Scientist: The target is riboflavin kinase from Gemmatimonadota, possibly just one domain of it.

Target sequence: MTAMLPQEFRGKVVSGDGRGRQIGFPTANIDVADQQLSAIKCGVYDARVSRLGEEFVAIANLGRRPTFDGEQLRLEVHLLDFSCDLYGAEVDVLLLSHLRDEQAFEAVDALSTQIRADIVEVRKRQTIEGGGQSQ

Starting nanobody, numbered sequentially: QVQLVESGGGLVRPGGSLRLSCAASGSISRFLLMGWYRQAPGKQRELVARILSFGSTSYADSVKGRFTISRDNAKNAVYLQMNSLKPEDTAVYYCNARDRRSFSVQYWGQGTQVTVSS

Computed backbone of the complex, before any changes:
């Protein structure tokens, strides 16, 4: 049974593996206890992030990563229109809606293309210009 | 400043229907999302249905297929159509909205009572 969105989490930005930065989409890993995340289906989400009163449109990825003793849930966010290092900051993350399931990509080009499509969709979902109409 | 006013609650027999309305004092385009919560005596308030600004809807499992949330931007209103009502749907229903600029800022209505009873 999957928890109903929206869901809000608070956590500290911690170091990740840097994969997003390498392909031009820096991500922040958010330290949130597994039990808070376990009711949420893994996948890519439309999100908002708040830090010190500033709000950002974001893409969130909830996925499982191998550990020594099994797997750990990881919450990663990419902030749109933001490039500063957030390491160590406390942030609030609001998950709004599911965009897609996680996918494995054989090439960086395919991954970059998908992330650009995700950004377009998130901007569409969170904008009120002519987009206040249903699609 | 922002006011949400619910209406449409009442007493209804099991199997009946009610339509709740939530009127906002300003444009609902200022909200990131709107939704309906309910609270039965002695229980915690729970999210029943929500609608995002782009039209996506979501429902608690206990009401899926029976309740429908909808929005009318021209009237600055959100509705909850409740069909096939059961005694366990008895609660005070609250309209809620989250501010688009700051999602931690929430607005609540005063609530409307729904009672499903013989």
């Amino acid at each position: 049974m999957t928890a109903m969105l929206p869901q809000e989490f608070r956590g500290k930005v911690v170091s990740g593996d840097g994969r997003g930065r390498q392909i031009g989409f820096p991500t922040a890993n958010i330290d949130v206890a597994d039990q808070q995340l376990s009711a949420i289906k893994c996948g890519v989400y439309d999100a908002r992030v708040s830090r010190l009163g500033e709000e950002f449109v974001a893409i969130a990825n909830l996925g499982r990563r191998p550990t020594f003793d099994g797997e750990q849930l990881r919450l990663e966010v990419h902030l749109l229109d933001f490039s500063c290092d957030l390491y160590g900051a406390e942030v609030d993350v609001l998950l709004l809606s599911h965009l897609r399931d996680e996918q494995a990509f054989e090439a960086v080009d395919a991954l970059s293309t998908q992330i650009r499509a995700d950004i377009v969709e998130v901007r569409k979902r969170q904008t009120i210009e002519g987009g206040g109409q249903s699609q | 400043q922002v006011q949400l006013v619910e209406s449409g609650g009442g007493l209804v027999r099991p199997g009946g229907s009610l339509r709740l309305s939530c009127a906002a004092s300003g444009s609902i385009s200022r909200f990131l999302l709107m939704g309906w919560y309910r609270q039965a005596p002695g229980k915690q308030r729970e999210l029943v249905a929500r609608i995002l600004s782009f039209g996506s809807t979501s429902y608690a499992d206990s009401v899926k297929g029976r309740f429908t949330i909808s929005r009318d931007n021209a009237k600055n209103a959100v509705y909850l159509q409740m069909n096939s009502l059961k005694p366990e749907d008895t609660a005070v229903y609250y309209c809620n909205a989250r501010d688009r600029r700051s999602f931690s800022v929430q607005y609540w209505g005063q609530g409307t009572q729904v009672t499903v009873s013989s």

Colleague: All structures and binding effects here are computed, not measured, and each outcome reflects how a structure prediction rates the interface.

Scientist: What does p.Phe103Met do in the nanobody's CDR3?

Colleague: Computed binding goes down. Phe103 lies against the target's Glu8, Arg48, Val49, Ser50, Glu55, Asp92 and Leu94, and its backbone hydrogen-bonds to Glu55. With methionine, no reliable pose emerges. A flexible chain may suit these strands less well than a flat ring.

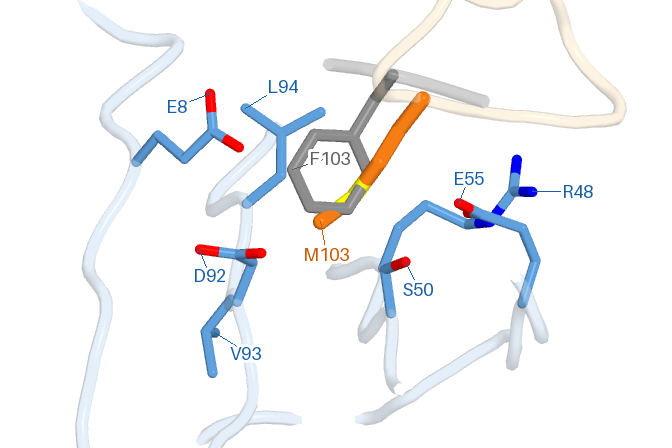
The nanobody's p.Phe103Met near target Glu8, Arg48, Glu55 and Leu94, with the old side chain gray, the new one orange and target residues blue. Only one of the repeated predictions is pictured each time, with dashes for its possible hydrogen bonds; the text goes by what most predictions agree on, which may be fewer bonds.

Scientist: And p.Tyr59Phe, in CDR2?

Colleague: It comes out behind in the prediction, with an uncertain pose. Tyr59 only grazes the target's Met4, so the contacts don't explain why removing its hydroxyl matters.

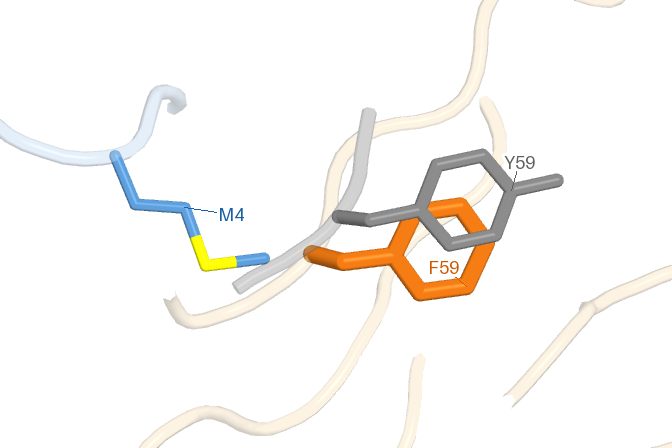
The p.Tyr59Phe mutation beside target Met4.

Scientist: How does p.Phe103Trp fare?

Colleague: Computed binding drops, and the complex cannot be placed with confidence. Tryptophan is aromatic too, but its larger ring system may not fit where phenylalanine lies between the target's Arg48, Glu55 and Leu94. The starting design remains the parent sequence.

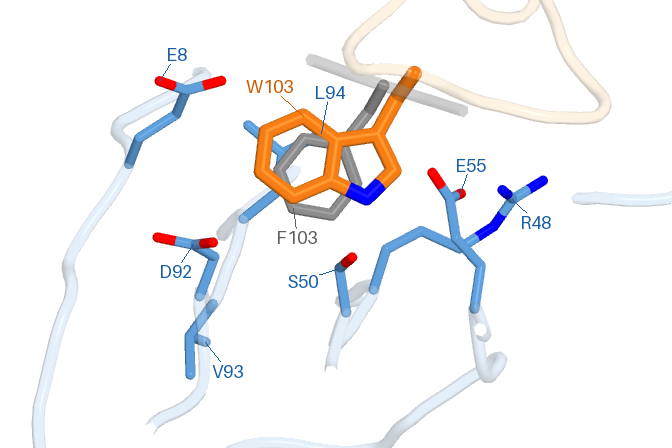
The p.Phe103Trp mutation with target Glu8, Arg48, Glu55 and Leu94.

Scientist: What about the neighbouring CDR3 position, with p.Ser102Arg?

Colleague: This design comes out ahead in the prediction and becomes the parent sequence. Serine and arginine both just brush the target's Glu55. A positive charge near that acidic side chain could help, but no salt bridge appears, so this is only an inference.

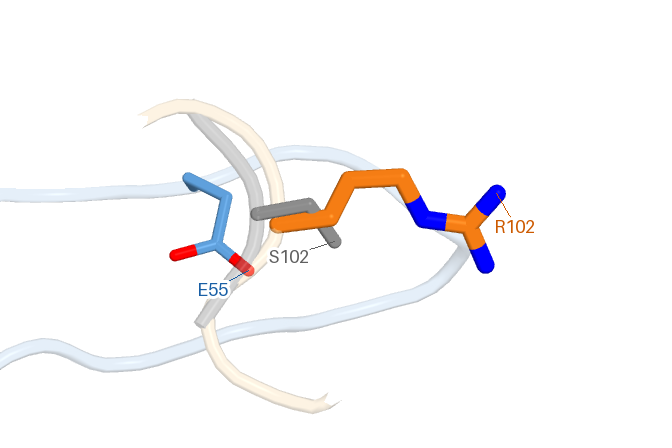
The p.Ser102Arg mutation beside target Glu55.

Scientist: With Arg102 in place, what does p.Ser58Ala do in CDR2?

Colleague: Computed binding goes up, and Ala58 joins the parent sequence. Serine makes only light contact with the target's Met4, whereas alanine packs against it. A small nonpolar group is plausibly a better neighbour for methionine than a hydroxyl, which prefers water or a hydrogen-bond partner.

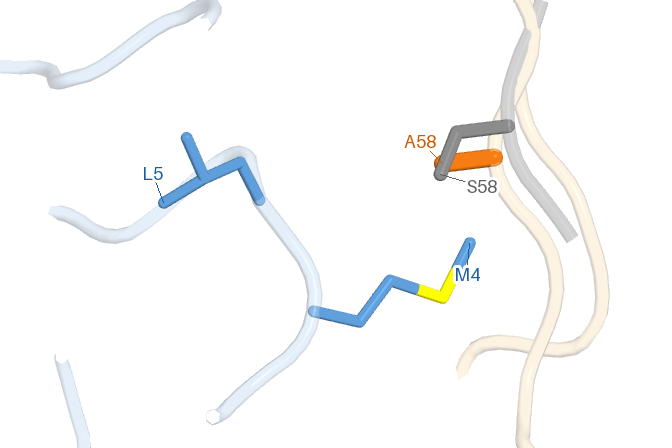
The p.Ser58Ala mutation with target Met4 and Leu5.

Scientist: Staying in CDR2, what happens with p.Leu52Ile?

Colleague: The prediction puts it behind the parent sequence. Both residues rest on the target's Leu96, so the contacts offer no clear cause. Isoleucine is the same size but branches closer to the backbone, which may make for a poorer fit.

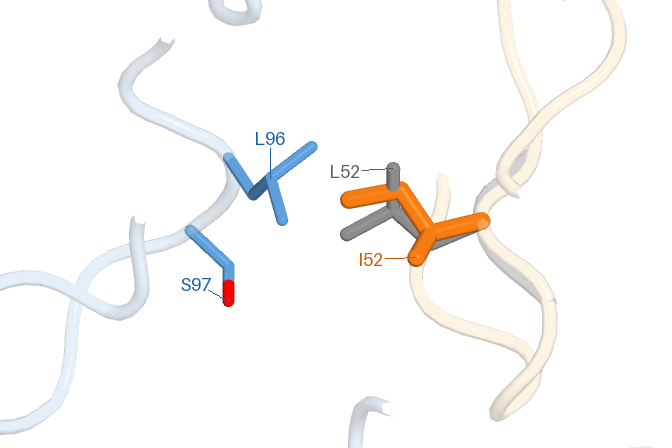
The p.Leu52Ile mutation with target Leu96 and Ser97.

Scientist: And p.Phe103Ala?

Colleague: Computed binding is about unchanged, so Phe103 stays. Alanine retains the backbone hydrogen bond to the target's Glu55 but packs only on Arg48. Elsewhere, the nanobody's Leu32 meets target Gln126, its Ser53 bonds to the Arg125 backbone, and its Ser104 backbone bonds to Glu55, while its Leu52 leaves Leu96. These shifts may offset the missing ring. The position seems to tolerate a small residue better than an ill-fitting large one.

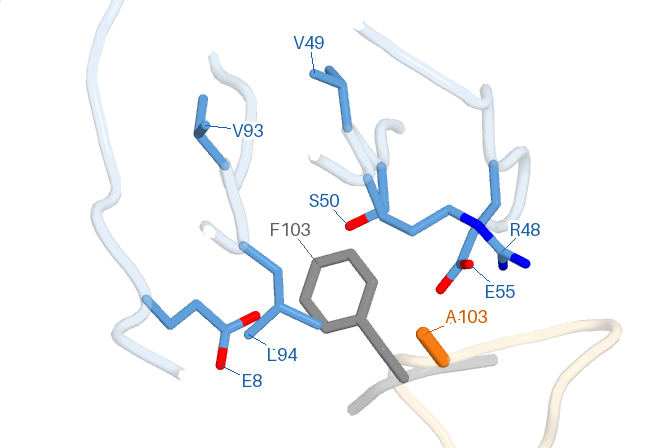
The p.Phe103Ala mutation with target Glu8, Arg48, Glu55 and Leu94.

Scientist: What does p.Phe54Tyr do in CDR2?

Colleague: It comes out level in the prediction and is not carried forward. Tyrosine lies against the target's Arg125 as phenylalanine does, and adds hydrogen bonds to Asp46 and Ser97. Meanwhile, the nanobody's Arg100 loses its packing on target Ile128. That loss, or the cost of taking polar groups out of water, may cancel the new bonds.

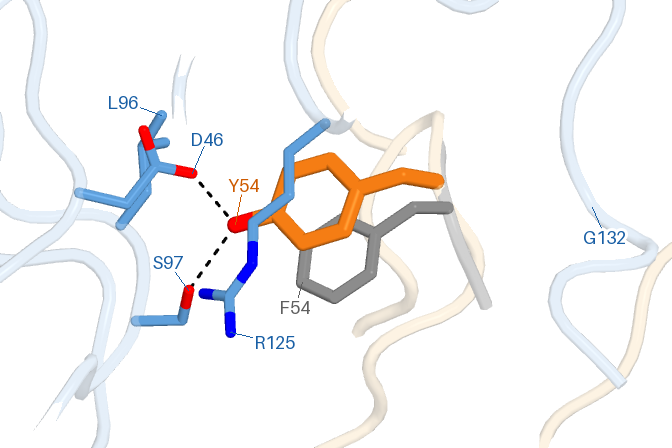
The p.Phe54Tyr mutation with target Asp46, Ser97 and Arg125.

Scientist: How about p.Leu52Ala?

Colleague: Computed binding goes down sharply, and there is no dependable pose. Alanine is probably too short to cover the target's Leu96 as leucine does. Taken with the isoleucine result, this suggests that both reach and shape matter here.

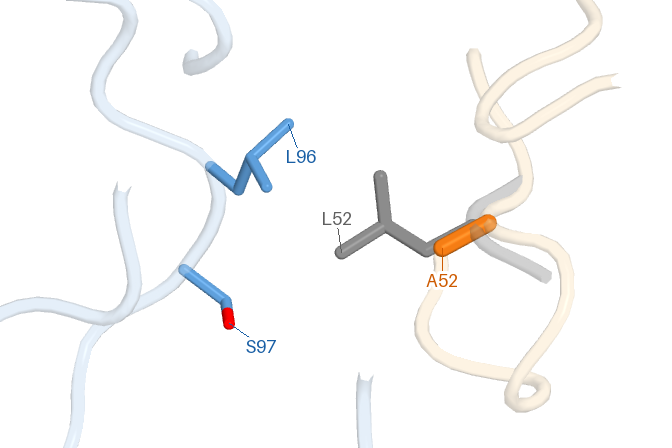
The p.Leu52Ala variant laid onto the earlier design's pose, with target Leu96 and Ser97.

Scientist: And p.Phe54Leu?

Colleague: That design lands far behind in the prediction. Where phenylalanine packs on the target's Arg125, leucine merely skims Lys124, Arg125 and Thr127. The nanobody's Leu52 also loses contact with target Leu96. Flat rings often lie well against arginine, and hydrophobicity alone appears to be no substitute.

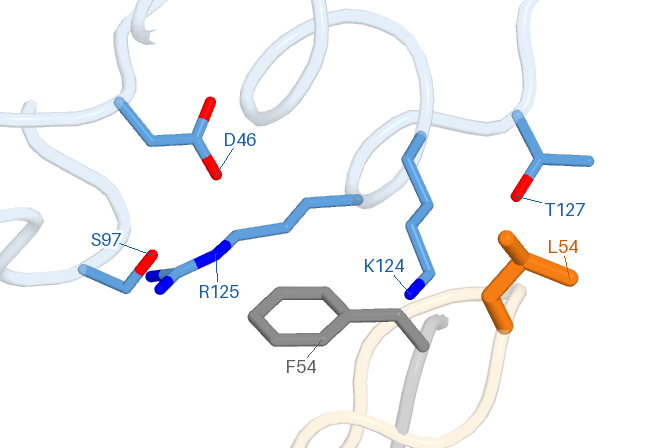
The p.Phe54Leu mutation with target Lys124, Arg125 and Thr127.

Scientist: In CDR1, what does p.Leu32Tyr do?

Colleague: Computed binding falls steeply. In the parent sequence, Leu32 sits against the target's Leu96, a natural pairing of aliphatic side chains. Tyrosine yields no trustworthy pose, perhaps because its long, rigid ring crowds that spot.

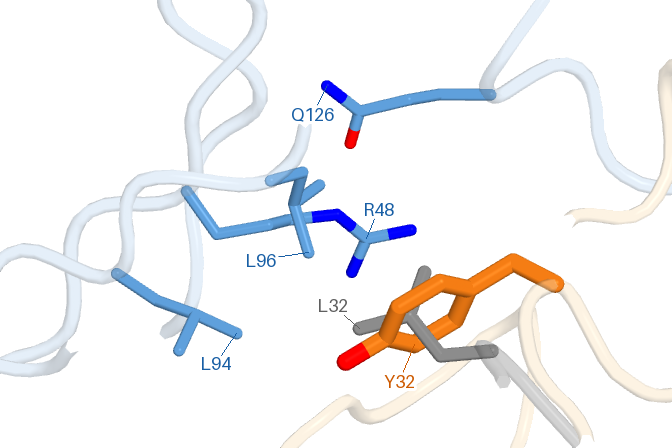
The p.Leu32Tyr mutation with target Arg48, Leu94, Leu96 and Gln126.

Scientist: What about p.Arg98His in CDR3?

Colleague: It comes out well behind in the prediction, with the binding pose left unresolved. Arg98 forms a salt bridge with the target's Glu8 and packs on Leu94. Histidine is shorter and mostly uncharged at neutral pH, so it probably cannot fill both roles.

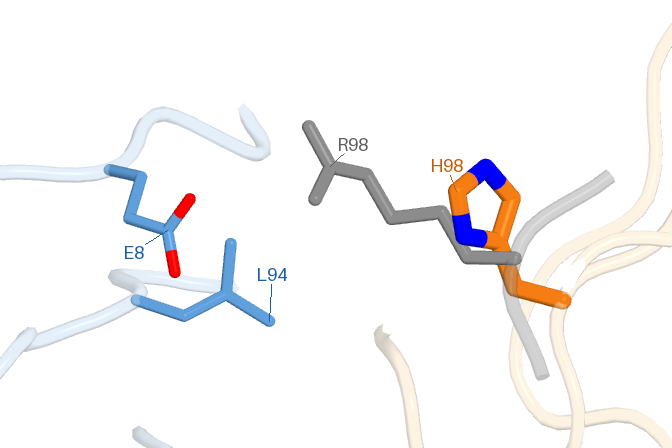
The p.Arg98His mutation with target Glu8 and Leu94.

Scientist: What happens with p.Ser53Gly, p.Phe54His and p.Tyr59Ile together in CDR2?

Colleague: Computed binding goes up, and all three enter the parent sequence. Ser53 only grazes the target's Arg125, whereas Gly53 makes a backbone-to-backbone hydrogen bond with Glu129. His54 keeps a ring against Arg125, hydrogen-bonds to that residue's backbone, and pairs its own backbone with that of target Thr127. Ile59, like tyrosine, hardly meets target Met4.

Glycine's flexibility may let CDR2 settle along the target loop that follows the Arg125 helix. Since the mutations arrive together, though, none can be credited alone.

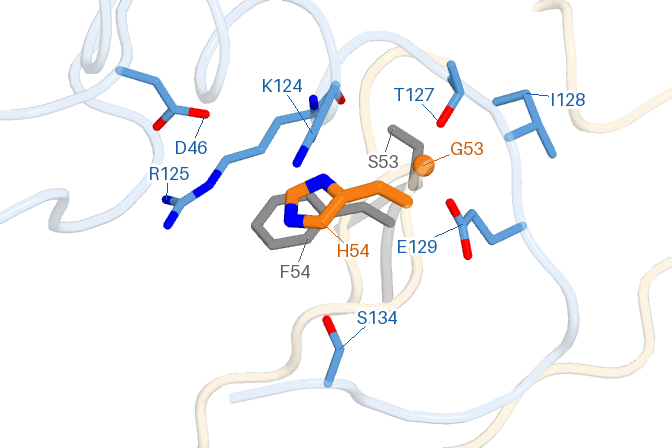
The p.Phe54His and p.Ser53Gly mutations with target Arg125, Thr127, Ile128 and Glu129.

Scientist: From that parent sequence, what does p.Ser56Asn do in CDR2?

Colleague: Computed binding holds about steady, and Ser56 stays. Serine has no consistent contact with the target, and asparagine only brushes Ser97 and Gln133. This looks like an edge position where exchanging small polar residues matters little.

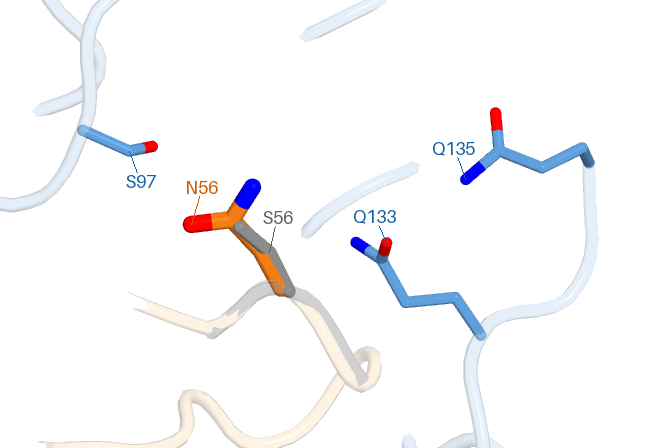
The p.Ser56Asn mutation with target Ser97, Gln133 and Gln135.

Scientist: And p.Ile59Tyr, which restores the starting residue?

Colleague: The two designs are roughly tied in the prediction, so Ile59 remains. Either residue makes only glancing contact with the target's Met4. This suggests that the combined design's gain comes from Gly53, His54 or both.

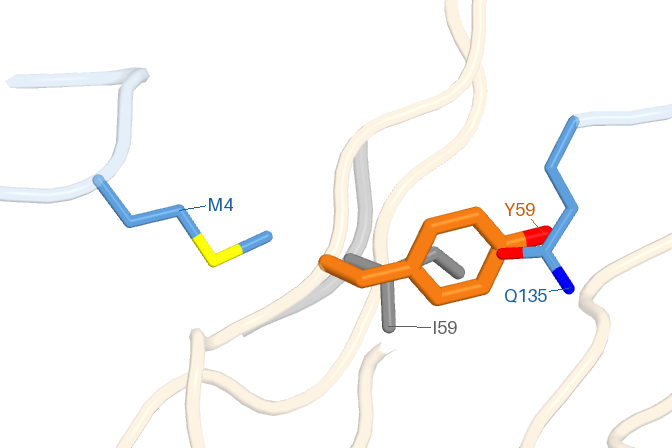
The p.Ile59Tyr mutation with target Met4 and Gln135.

Scientist: How does p.His54Thr fare?

Colleague: Computed binding goes down. Threonine packs on the target's Arg125, Ile128 and Glu129, but histidine's hydrogen bonds to Arg125 and Thr127 are gone. The nanobody's Arg100 gains packing on target Glu129 yet loses its backbone bond to Arg48, and its Arg50 loses the bond to the Leu96 backbone. As with leucine, removing the ring seems to disturb contacts elsewhere.

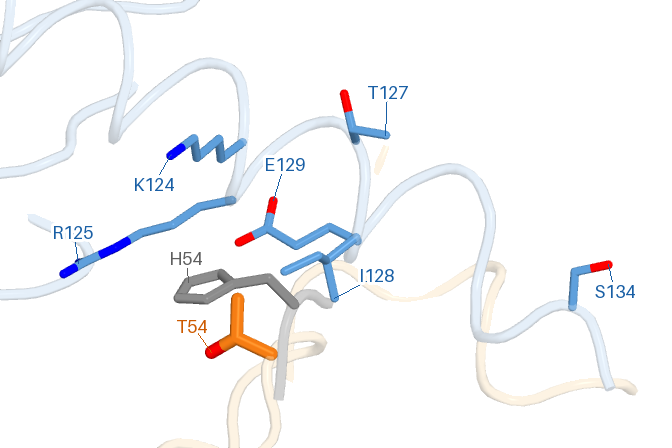
The p.His54Thr mutation with target Arg125, Thr127, Ile128 and Glu129.

Scientist: And p.Leu32Phe?

Colleague: The prediction places it far behind. Leu32 packs on the target's Arg48 and Leu96, and phenylalanine keeps both while adding Leu94, so lost contacts at this position don't explain the drop. Since tyrosine also fares badly, aromatic bulk is a likelier cause than the hydroxyl.

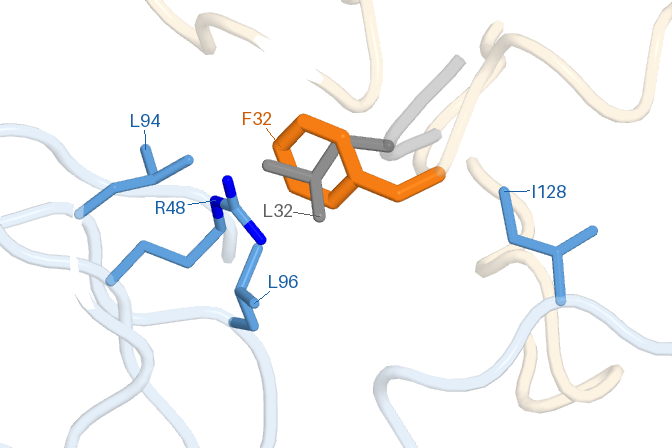
The p.Leu32Phe mutation with target Arg48, Leu94, Leu96 and Ile128.

Scientist: Which design is best overall?

Colleague: The one carrying p.Ser53Gly, p.Phe54His, p.Ser58Ala, p.Tyr59Ile and p.Ser102Arg. It comes out far ahead of the start in the prediction, with a confidently modelled interface.

Final sequence: QVQLVESGGGLVRPGGSLRLSCAASGSISRFLLMGWYRQAPGKQRELVARILGHGSTAIADSVKGRFTISRDNAKNAVYLQMNSLKPEDTAVYYCNARDRRRFSVQYWGQGTQVTVSS

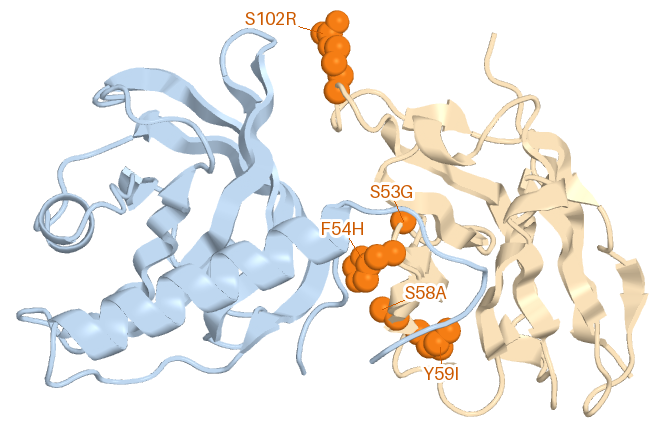
The whole final complex, with the target pale blue, the nanobody pale orange and side chains that differ from the start as orange spheres.

Scientist: So what does this target want from a binder?

Colleague: The predictions favor leucines at nanobody positions 32 and 52 to cover the target's Leu96, and a long, positively charged Arg98 to reach Glu8 while lying on Leu94. Phe103 spreads across the neighbouring strands, although alanine does about as well.

Near the target's C-terminus, they favor a ring at nanobody position 54 against Arg125. The best design pairs His54 with Gly53, and these hydrogen-bond to the target backbone at Arg125, Thr127 and Glu129. A small nonpolar Ala58 beside target Met4 is also favored, as is Arg102 near target Glu55.

Other nanobody contacts appear in the model but are untested by mutation. Leu47 and Leu33 pack on the target's Met4 and Pro6, respectively, while Arg50, Asn73 and Arg100 hydrogen-bond to the target backbone.

In the nanobody, the predictions argue against aromatics at 32, isoleucine or alanine at 52, leucine or threonine at 54, phenylalanine at 59, histidine at 98, and methionine or tryptophan at 103. They favor well-fitting side chains and backbone hydrogen bonds over added bulk.